Scientist: The target is AnfO, the Fe-only nitrogenase accessory protein from Clostridium: MGRKIAVVLDENGQTSTFYESSVIKVYTKEKEEWKVISETSLSDNKMTGTKLIRESIKNIVEYLNECRVIVAKEVSGIPHTVLDMAGFKIFEVEGEPEELLDPVLEILEQGEVEKTSSVNDNDIKVEPIPLNKEGSYYINLKEVQKSKPGITSKGALLPFLRNNTFYELEVICSHIPPWMESELKRLHMGLDITQNSSGEYKIIIYRKTCNEN

The starting minibinder is: NPYDEPYRARLRMFNPAIIDDDGEERVVRAYAVLEFYRSRPEPRLRIFLRQNGRIRPAYPFERRQVIAYLRQ

Structure prediction before any mutation:
């Protein structure tokens, strides 16, 4: 059972305000698909246009039961006050559920990850690997990026290059990173590039020293 | 834990052009989120990208480009 997200919609299926809305739909993500699990009409004149808007929003809060995430085009005034007092997380976004539910869920889940603070993890080790020769390191960016597609060459290499002492770093990659030459120059580092018959590059990064005399 | 979570978030969805790690210009699906907290007056801006069917936080070099796009 995934997180429940309530969305305030107009008659065209776009996010709306509580004053112009037609329906509230409650969504949950099951097996990678968003499903509507409940729905309540807001086109009843009793729920809109009355001076008892506070009571109308309180009834919506009661209807939503345990759901405490709501998405609308805009939430202000009395609706905002009632929802905020009831502990709702309020998202303001223009669009349709098919576009907005995935990012809203990700934002909520990332907030939960931050709260645990145990993300000093170990399980995302894309750092260069020490070799048997002291001060020598190795990383295969082709394999790292294949297994973890969101990792960039800059994200994998710059922290090591800036924060570690080493004699040489061997990098295997499919393309020479465009940032590399300028950054290595700024760090007083050099590089030697070779390319094998399959088009794969091997880059040896090393520190330039003043005592090369 | 009323201090740890944003109580309101404002989300924008758009398709900026960014320069990727290989120097190639790509149009990406991006999400900018302005998060408001009870514990402090300053909201927090977060940037997310869709990649390979999944949404993830932008890396710093991506974040800077998306922010520049938003300031146009």
């Amino acid at each position: 059972m995934g997180r429940k997200i309530a969305v305030v919609l107009d008659e065209n299926g776009q996010t709306s305000t509580f004053y112009e809305s037609s329906v509230i739909k409650v969504y949950t993500k099951e097996k990678e698909e968003w499903k509507v699990i409940s729905e309540t009409s807001l086109s009843d004149n009793k729920m809109t246009g009355t001076k008892l808007i506070r009571e109308s929003i309180k009834n919506i809060v009661e209807y939503l039961n345990e759901c405490r995430v709501i998405v609308a085009k805009e939430v202000s005034g009395i609706p905002h006050t009632v929802l905020d007092m009831a502990g709702f997380k309020i998202f303001e976004v223009e669009g349709e559920p098919e576009e907005l539910l995935d990012p809203v869920l990700e934002i909520l889940e990332q907030g939960e990850v931050e709260k645990t603070s145990s993300v000093n993890d170990n399980d995302i080790k894309v750092e260069p690997i020490p070799l048997n020769k002291e001060g020598s390191y190795y990383i295969n960016l082709k394999e790292v990026q294949k297994s973890k597609p969101g990792i960039t060459s800059k994200g994998a290499l710059l922290p090591f290059l800036r924060n570690n002492t080493f004699y040489e770093l061997e990098v295997i990659c499919s393309h020479i990173p465009p940032w590399m030459e300028s950054e290595l120059k700024r760090l007083h580092m050099g590089l030697d590039i070779t390319q094998n018959s399959s088009g794969e590059y091997k880059i040896i990064i090393y520190r330039k020293t003043c005592n090369e005399n | 834990n009323p201090y740890d979570e944003p109580y309101r978030a404002r989300l924008r969805m758009f398709n900026p052009a960014i320069i990727d790690d290989d120097g190639e210009e790509r149009v990406v699906r991006a999400y900018a989120v302005l998060e408001f907290y009870r514990s402090r007056p300053e909201p927090r801006l977060r940037i997310f990208l869709r990649q390979n069917g999944r949404i993830r936080p932008a890396y710093p070099f991506e974040r800077r480009q998306v922010i520049a796009y938003l300031r146009q």

All structures and changes in binding here are computed predictions, not measurements.

What happens with R8A and A9L in the binder's first strand?

Colleague: Arg8 hydrogen-bonds to the target's Val75 backbone and lies against His80 and Glu92, while Ala9 touches target Phe91 and pairs its backbone with Ile90 and Glu92. The candidate comes out about level in the prediction, so the starting design remains the current lead. Ala8 keeps little contact, Leu9 adds target Lys89, and binder Arg29 gains a salt bridge to Glu99. Losses and gains may cancel.

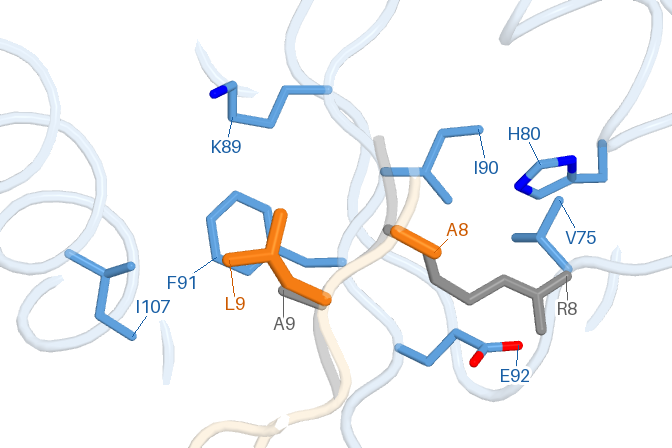
R8A and A9L near target His80, Lys89, Phe91 and Glu92, with old side chains gray, new ones orange and target residues blue. In every panel, a dashed line is a polar contact in that particular model; a bond that most other predictions lack is treated as absent in the text.

Scientist: And I55Q with P57E, in the fifth strand?

Colleague: Ile55 rests on Asp102, Pro103 and Glu106 of a target helix, and Pro57 on its Gln110. This pair falls far behind in the prediction. The binder shifts, Gln55 only grazes the helix, and Glu57 finds no lasting partner. Losing nonpolar packing is a plausible cause, though either substitution could be responsible.

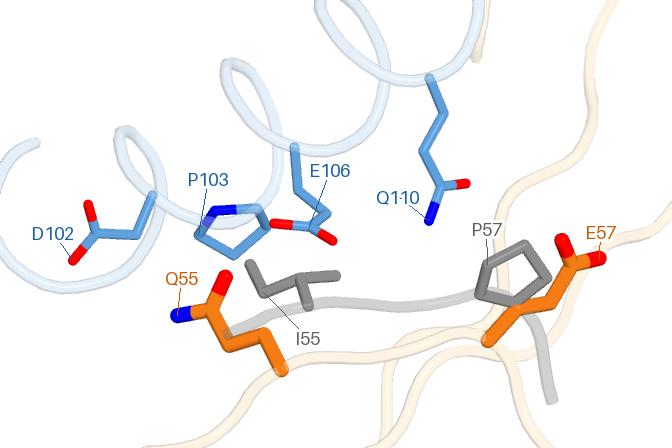
I55Q and P57E with target Asp102, Pro103, Glu106 and Gln110.

Scientist: What about Y7E with I55R?

Colleague: Tyr7 pairs its backbone with target Ile90, and Ile55 sits on that helix. The prediction puts this candidate far behind. Arg55 keeps the helix contacts and adds a salt bridge to target Glu106. Glu7 hydrogen-bonds to target His80, but loses the backbone pairing and lies near Asp84. Repulsion between the acids and poorer strand pairing may outweigh the new bridge.

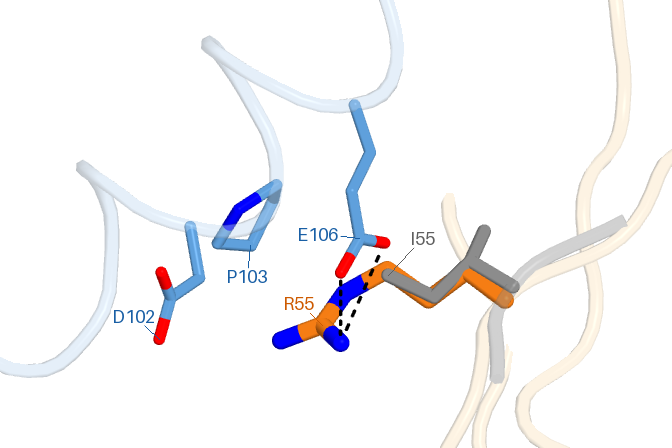
I55R with target Asp102, Pro103 and Glu106, the old binder overlaid on the new pose.

Scientist: How does L11I fare?

Colleague: Leu11, in the first strand, bonds backbone to backbone with target Glu92 and touches Val93 and Pro103. The result is roughly a tie, and the current lead stays. Ile11 keeps the backbone bond and Val93, trading target Pro103 for Val104 and Ile107. This nonpolar patch seems to accept either isomer.

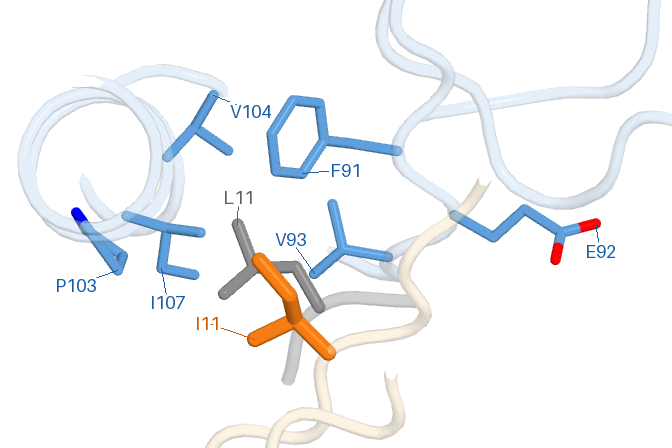
L11I among target Glu92, Val93, Pro103, Val104 and Ile107.

Scientist: And D21E?

Colleague: Asp21 is in a binder loop with no stable target contact. The candidate comes out level and is not kept. Glu21 has no partner either, so lengthening the acid probably changes little at the interface.

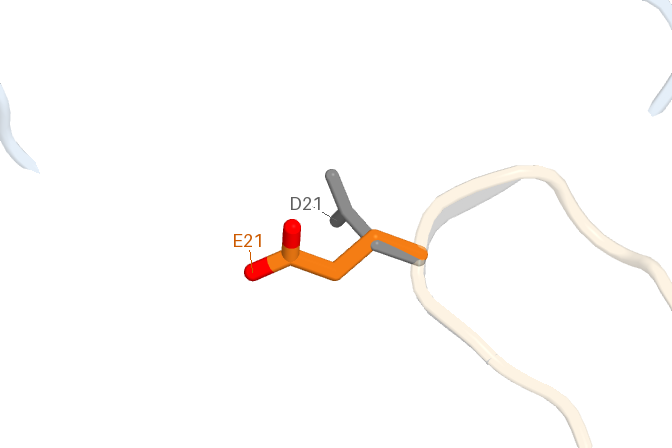
D21E, the old binder overlaid on the new pose, with no target residue near enough to draw.

Scientist: What do Y7N and I55L do together?

Colleague: Tyr7 offers only its backbone bond to target Ile90, while Ile55 covers target Asp102, Pro103 and Glu106. This candidate comes out ahead in the prediction and becomes the current lead. Asn7 keeps the pairing and also touches and hydrogen-bonds to target Asp84. Leu55 leans on target Glu106, with a backbone hydrogen bond to Gln110. As the binder shifts, its Leu11 moves from Pro103 to Ile107 and its Arg29 bridges to Glu99. A neutral amide plausibly suits Asp84 better than an acid does, but neither substitution can be credited alone.

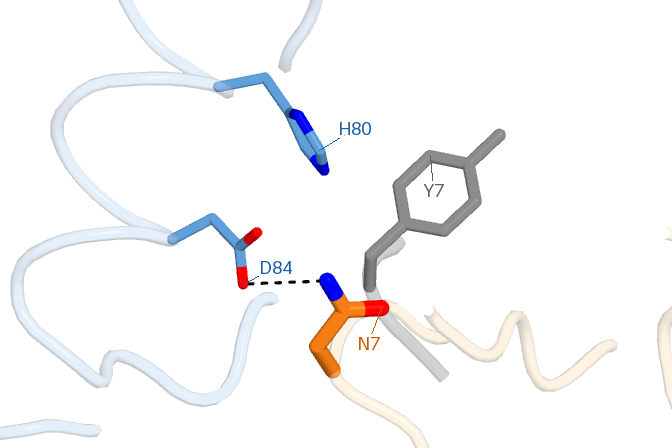
Y7N with target His80 and Asp84.

Scientist: From there, what about R50N?

Colleague: Arg50, in the fourth strand, now forms a salt bridge with target Glu106. The substitution comes out behind. Short, neutral Asn50 makes no lasting contact. Binder Arg54 picks up Glu106 in the shifted pose, apparently without making up for the lost bridge.

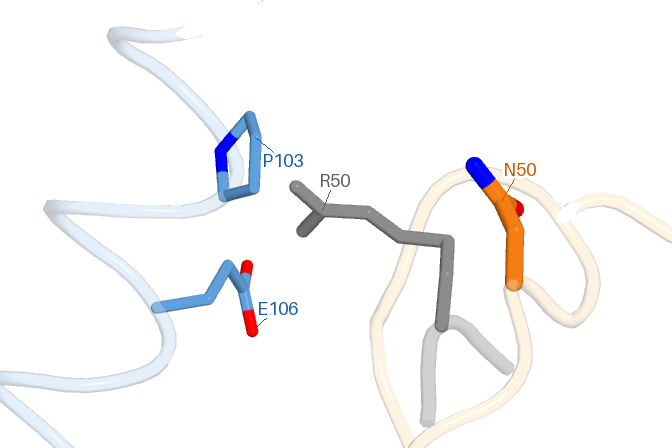
R50N with target Pro103 and Glu106.

Scientist: And Y31F with R46Y?

Colleague: Tyr31, in the third strand, lies on target Pro103, and Arg46, in the fourth, pairs with target Glu114. In the prediction this candidate lands behind the current lead. Phe31 still meets Pro103, but Tyr46 holds no partner, and binder Asn7 loses its hydrogen bond to Asp84. The missing salt bridge is the likelier cause, although the two substitutions are not separated.

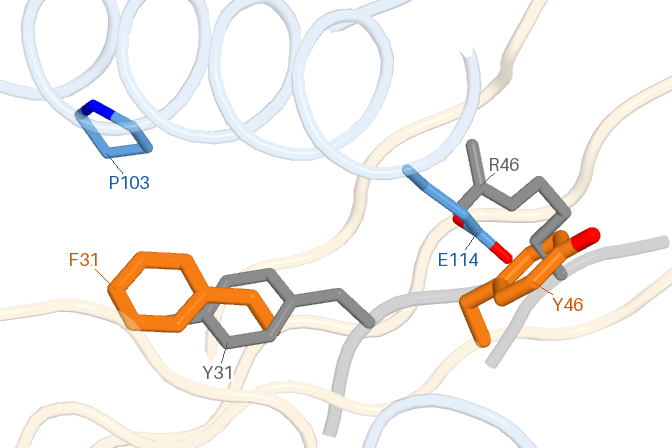
Y31F and R46Y with target Pro103 and Glu114.

Scientist: What does G53F do?

Colleague: Gly53 sits in a binder loop, just brushing target Glu106. The candidate comes out far behind, and its placement is too uncertain to read contacts from. Glycine allows backbone angles that other residues disfavor, so phenylalanine may strain the loop, but that is conjecture.

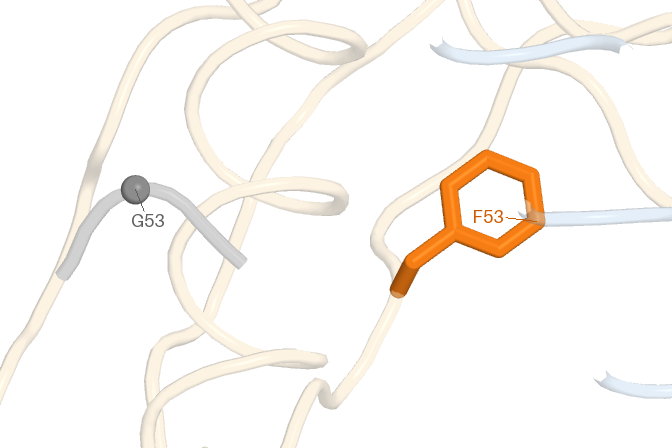
G53F overlaid on the earlier design's pose, with no target residue near enough to draw.

Scientist: How about L11A with L55K?

Colleague: Leu11 nestles against target Val93 and Ile107, and Leu55 against target Glu106. The prediction leaves this pair far behind, with no reliable arrangement of the complex. Alanine would remove nonpolar bulk, and lysine would put a flexible, charged chain on the helix. Either or both could be to blame.

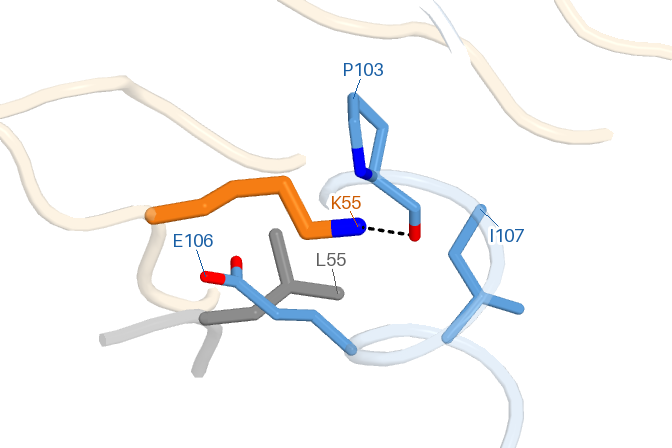
L55K with target Pro103, Glu106 and Ile107.

Scientist: And A9Y?

Colleague: Ala9 pairs with the backbone of target Ile90 and Glu92, its methyl touching Phe91. Tyrosine comes out ahead in the prediction and joins Asn7 and Leu55 in the current lead. Tyr9 preserves the pairing and spreads across target Lys89, Phe91 and Ile107. The pose adjusts, adding hydrogen bonds from binder Pro6 to Lys89 and binder Arg38 to Asp84, while binder positions 7, 8 and 10 lose some packing. The ring probably fills space between the target's strand and helix. The earlier Leu9 does not pack against Ile107, though R8A clouds that comparison.

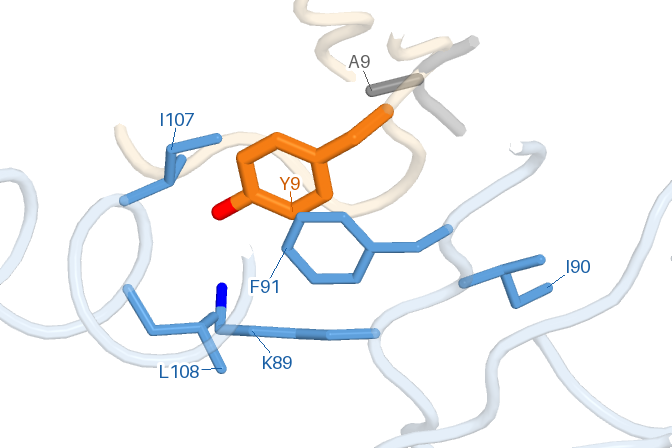
A9Y among target Lys89, Ile90, Phe91, Ile107 and Leu108.

Scientist: What happens with L55F?

Colleague: Leu55 still touches target Glu106 and bonds through its backbone to Gln110. This single substitution drops far behind in the prediction. Phe55 meets target Pro103 and Glu106, but the binder moves, losing the Gln110 bond and the bridge from its Arg50 to Glu106. The ring seems too bulky to preserve the surrounding contacts.

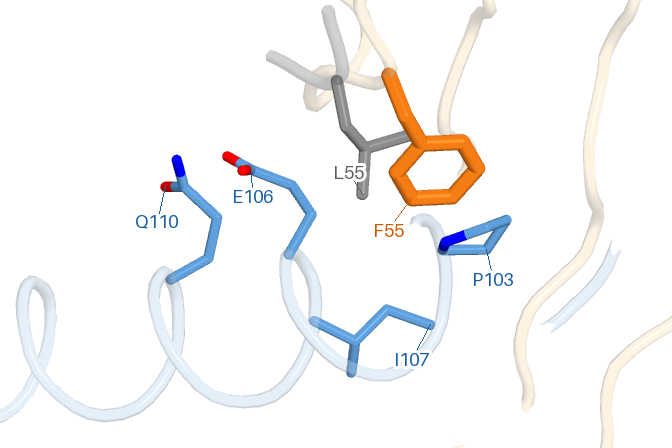
L55F with target Pro103, Glu106, Ile107 and Gln110.

Scientist: And E5S?

Colleague: Glu5, in the loop before the first strand, forms a salt bridge with target Lys89. The candidate comes out about even, leaving the current lead in place. Ser5 only skims target Lys89 and Lys115, which suggests the bridge contributes little.

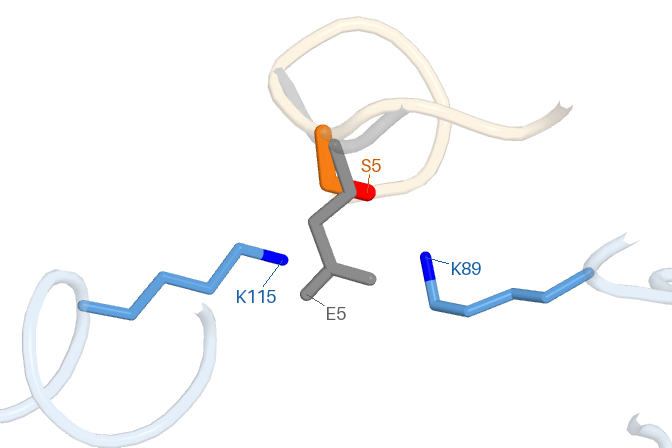
E5S with target Lys89 and Lys115, the old binder overlaid on the new pose.

Scientist: What about Y37F?

Colleague: Tyr37 is a binder loop residue without a regular target partner. The prediction is about level, so tyrosine stays. Phe37 has no partner either. The pose shifts and binder Arg38 loses its hydrogen bond to the Asp84 backbone, at no evident cost.

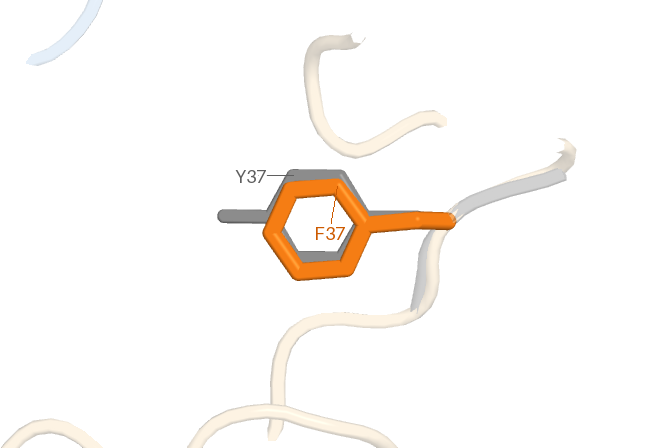
Y37F, the old binder overlaid on the new pose, with no target residue near enough to draw.

Scientist: How do E5N and L55E fare?

Colleague: Glu5 bridges to target Lys89, and Leu55 lies against target Glu106. The pair comes out far behind, with no dependable pose. Since serine is tolerated at position 5, suspicion falls on Glu55, which would face an acidic helix, but this candidate does not isolate it.

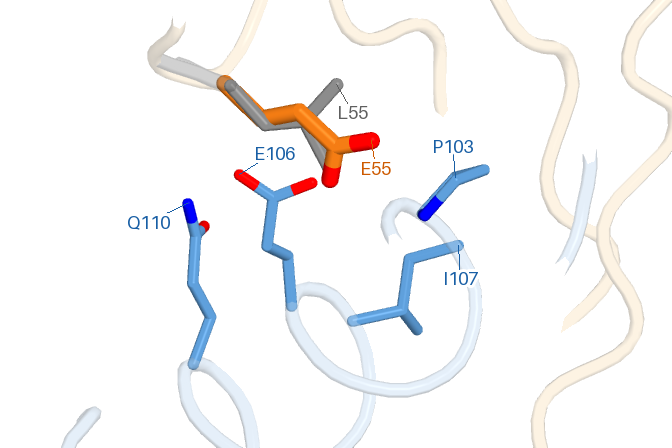
L55E overlaid on the earlier design's pose, with target Pro103, Glu106, Ile107 and Gln110.

Scientist: And A17T?

Colleague: Ala17, in the binder's second strand, makes no sustained target contact. The candidate is neither ahead nor behind and is not carried forward. Thr17 also stays off the interface, and the bond from binder Arg38 to the Asp84 backbone again disappears without apparent penalty.

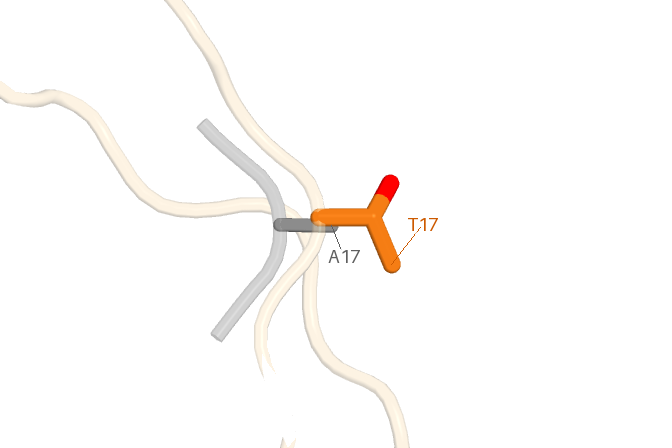
A17T, with no target residue near enough to draw.

Scientist: Which design is best overall?

Colleague: The one carrying Y7N, A9Y and I55L, which comes out far ahead of the start in the prediction, with a confidently modelled interface: NPYDEPNRYRLRMFNPAIIDDDGEERVVRAYAVLEFYRSRPEPRLRIFLRQNGRLRPAYPFERRQVIAYLRQ

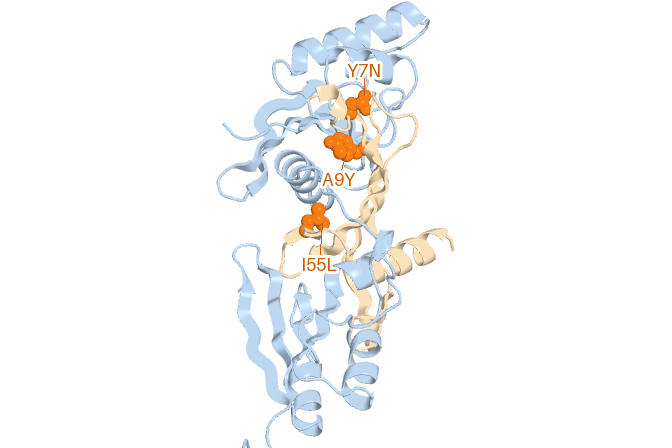
The final complex, with the target pale blue, the binder pale orange and side chains that differ from the start as orange spheres.

Scientist: So what does this target want from a binder?

Colleague: The predictions favor a first strand whose positions 7, 9 and 11 pair with the backbone of target Ile90 and Glu92. Tyrosine at 9, reaching target Phe91 and Ile107, is the one gain traced to a single substitution. Leucine or isoleucine suits 11. Asparagine at 7, beside target Asp84, is favored together with leucine at 55 on the target's helix. Around that core, the predictions favor keeping binder Arg46 and Arg50 opposite target Glu114 and Glu106.

They disfavor phenylalanine at binder positions 53 and 55. On evidence from paired substitutions only, they also argue against polar or charged residues at 55, an acid at 7 and alanine at 11. The modest single changes at 5, 17, 21 and 37 leave predicted binding about the same.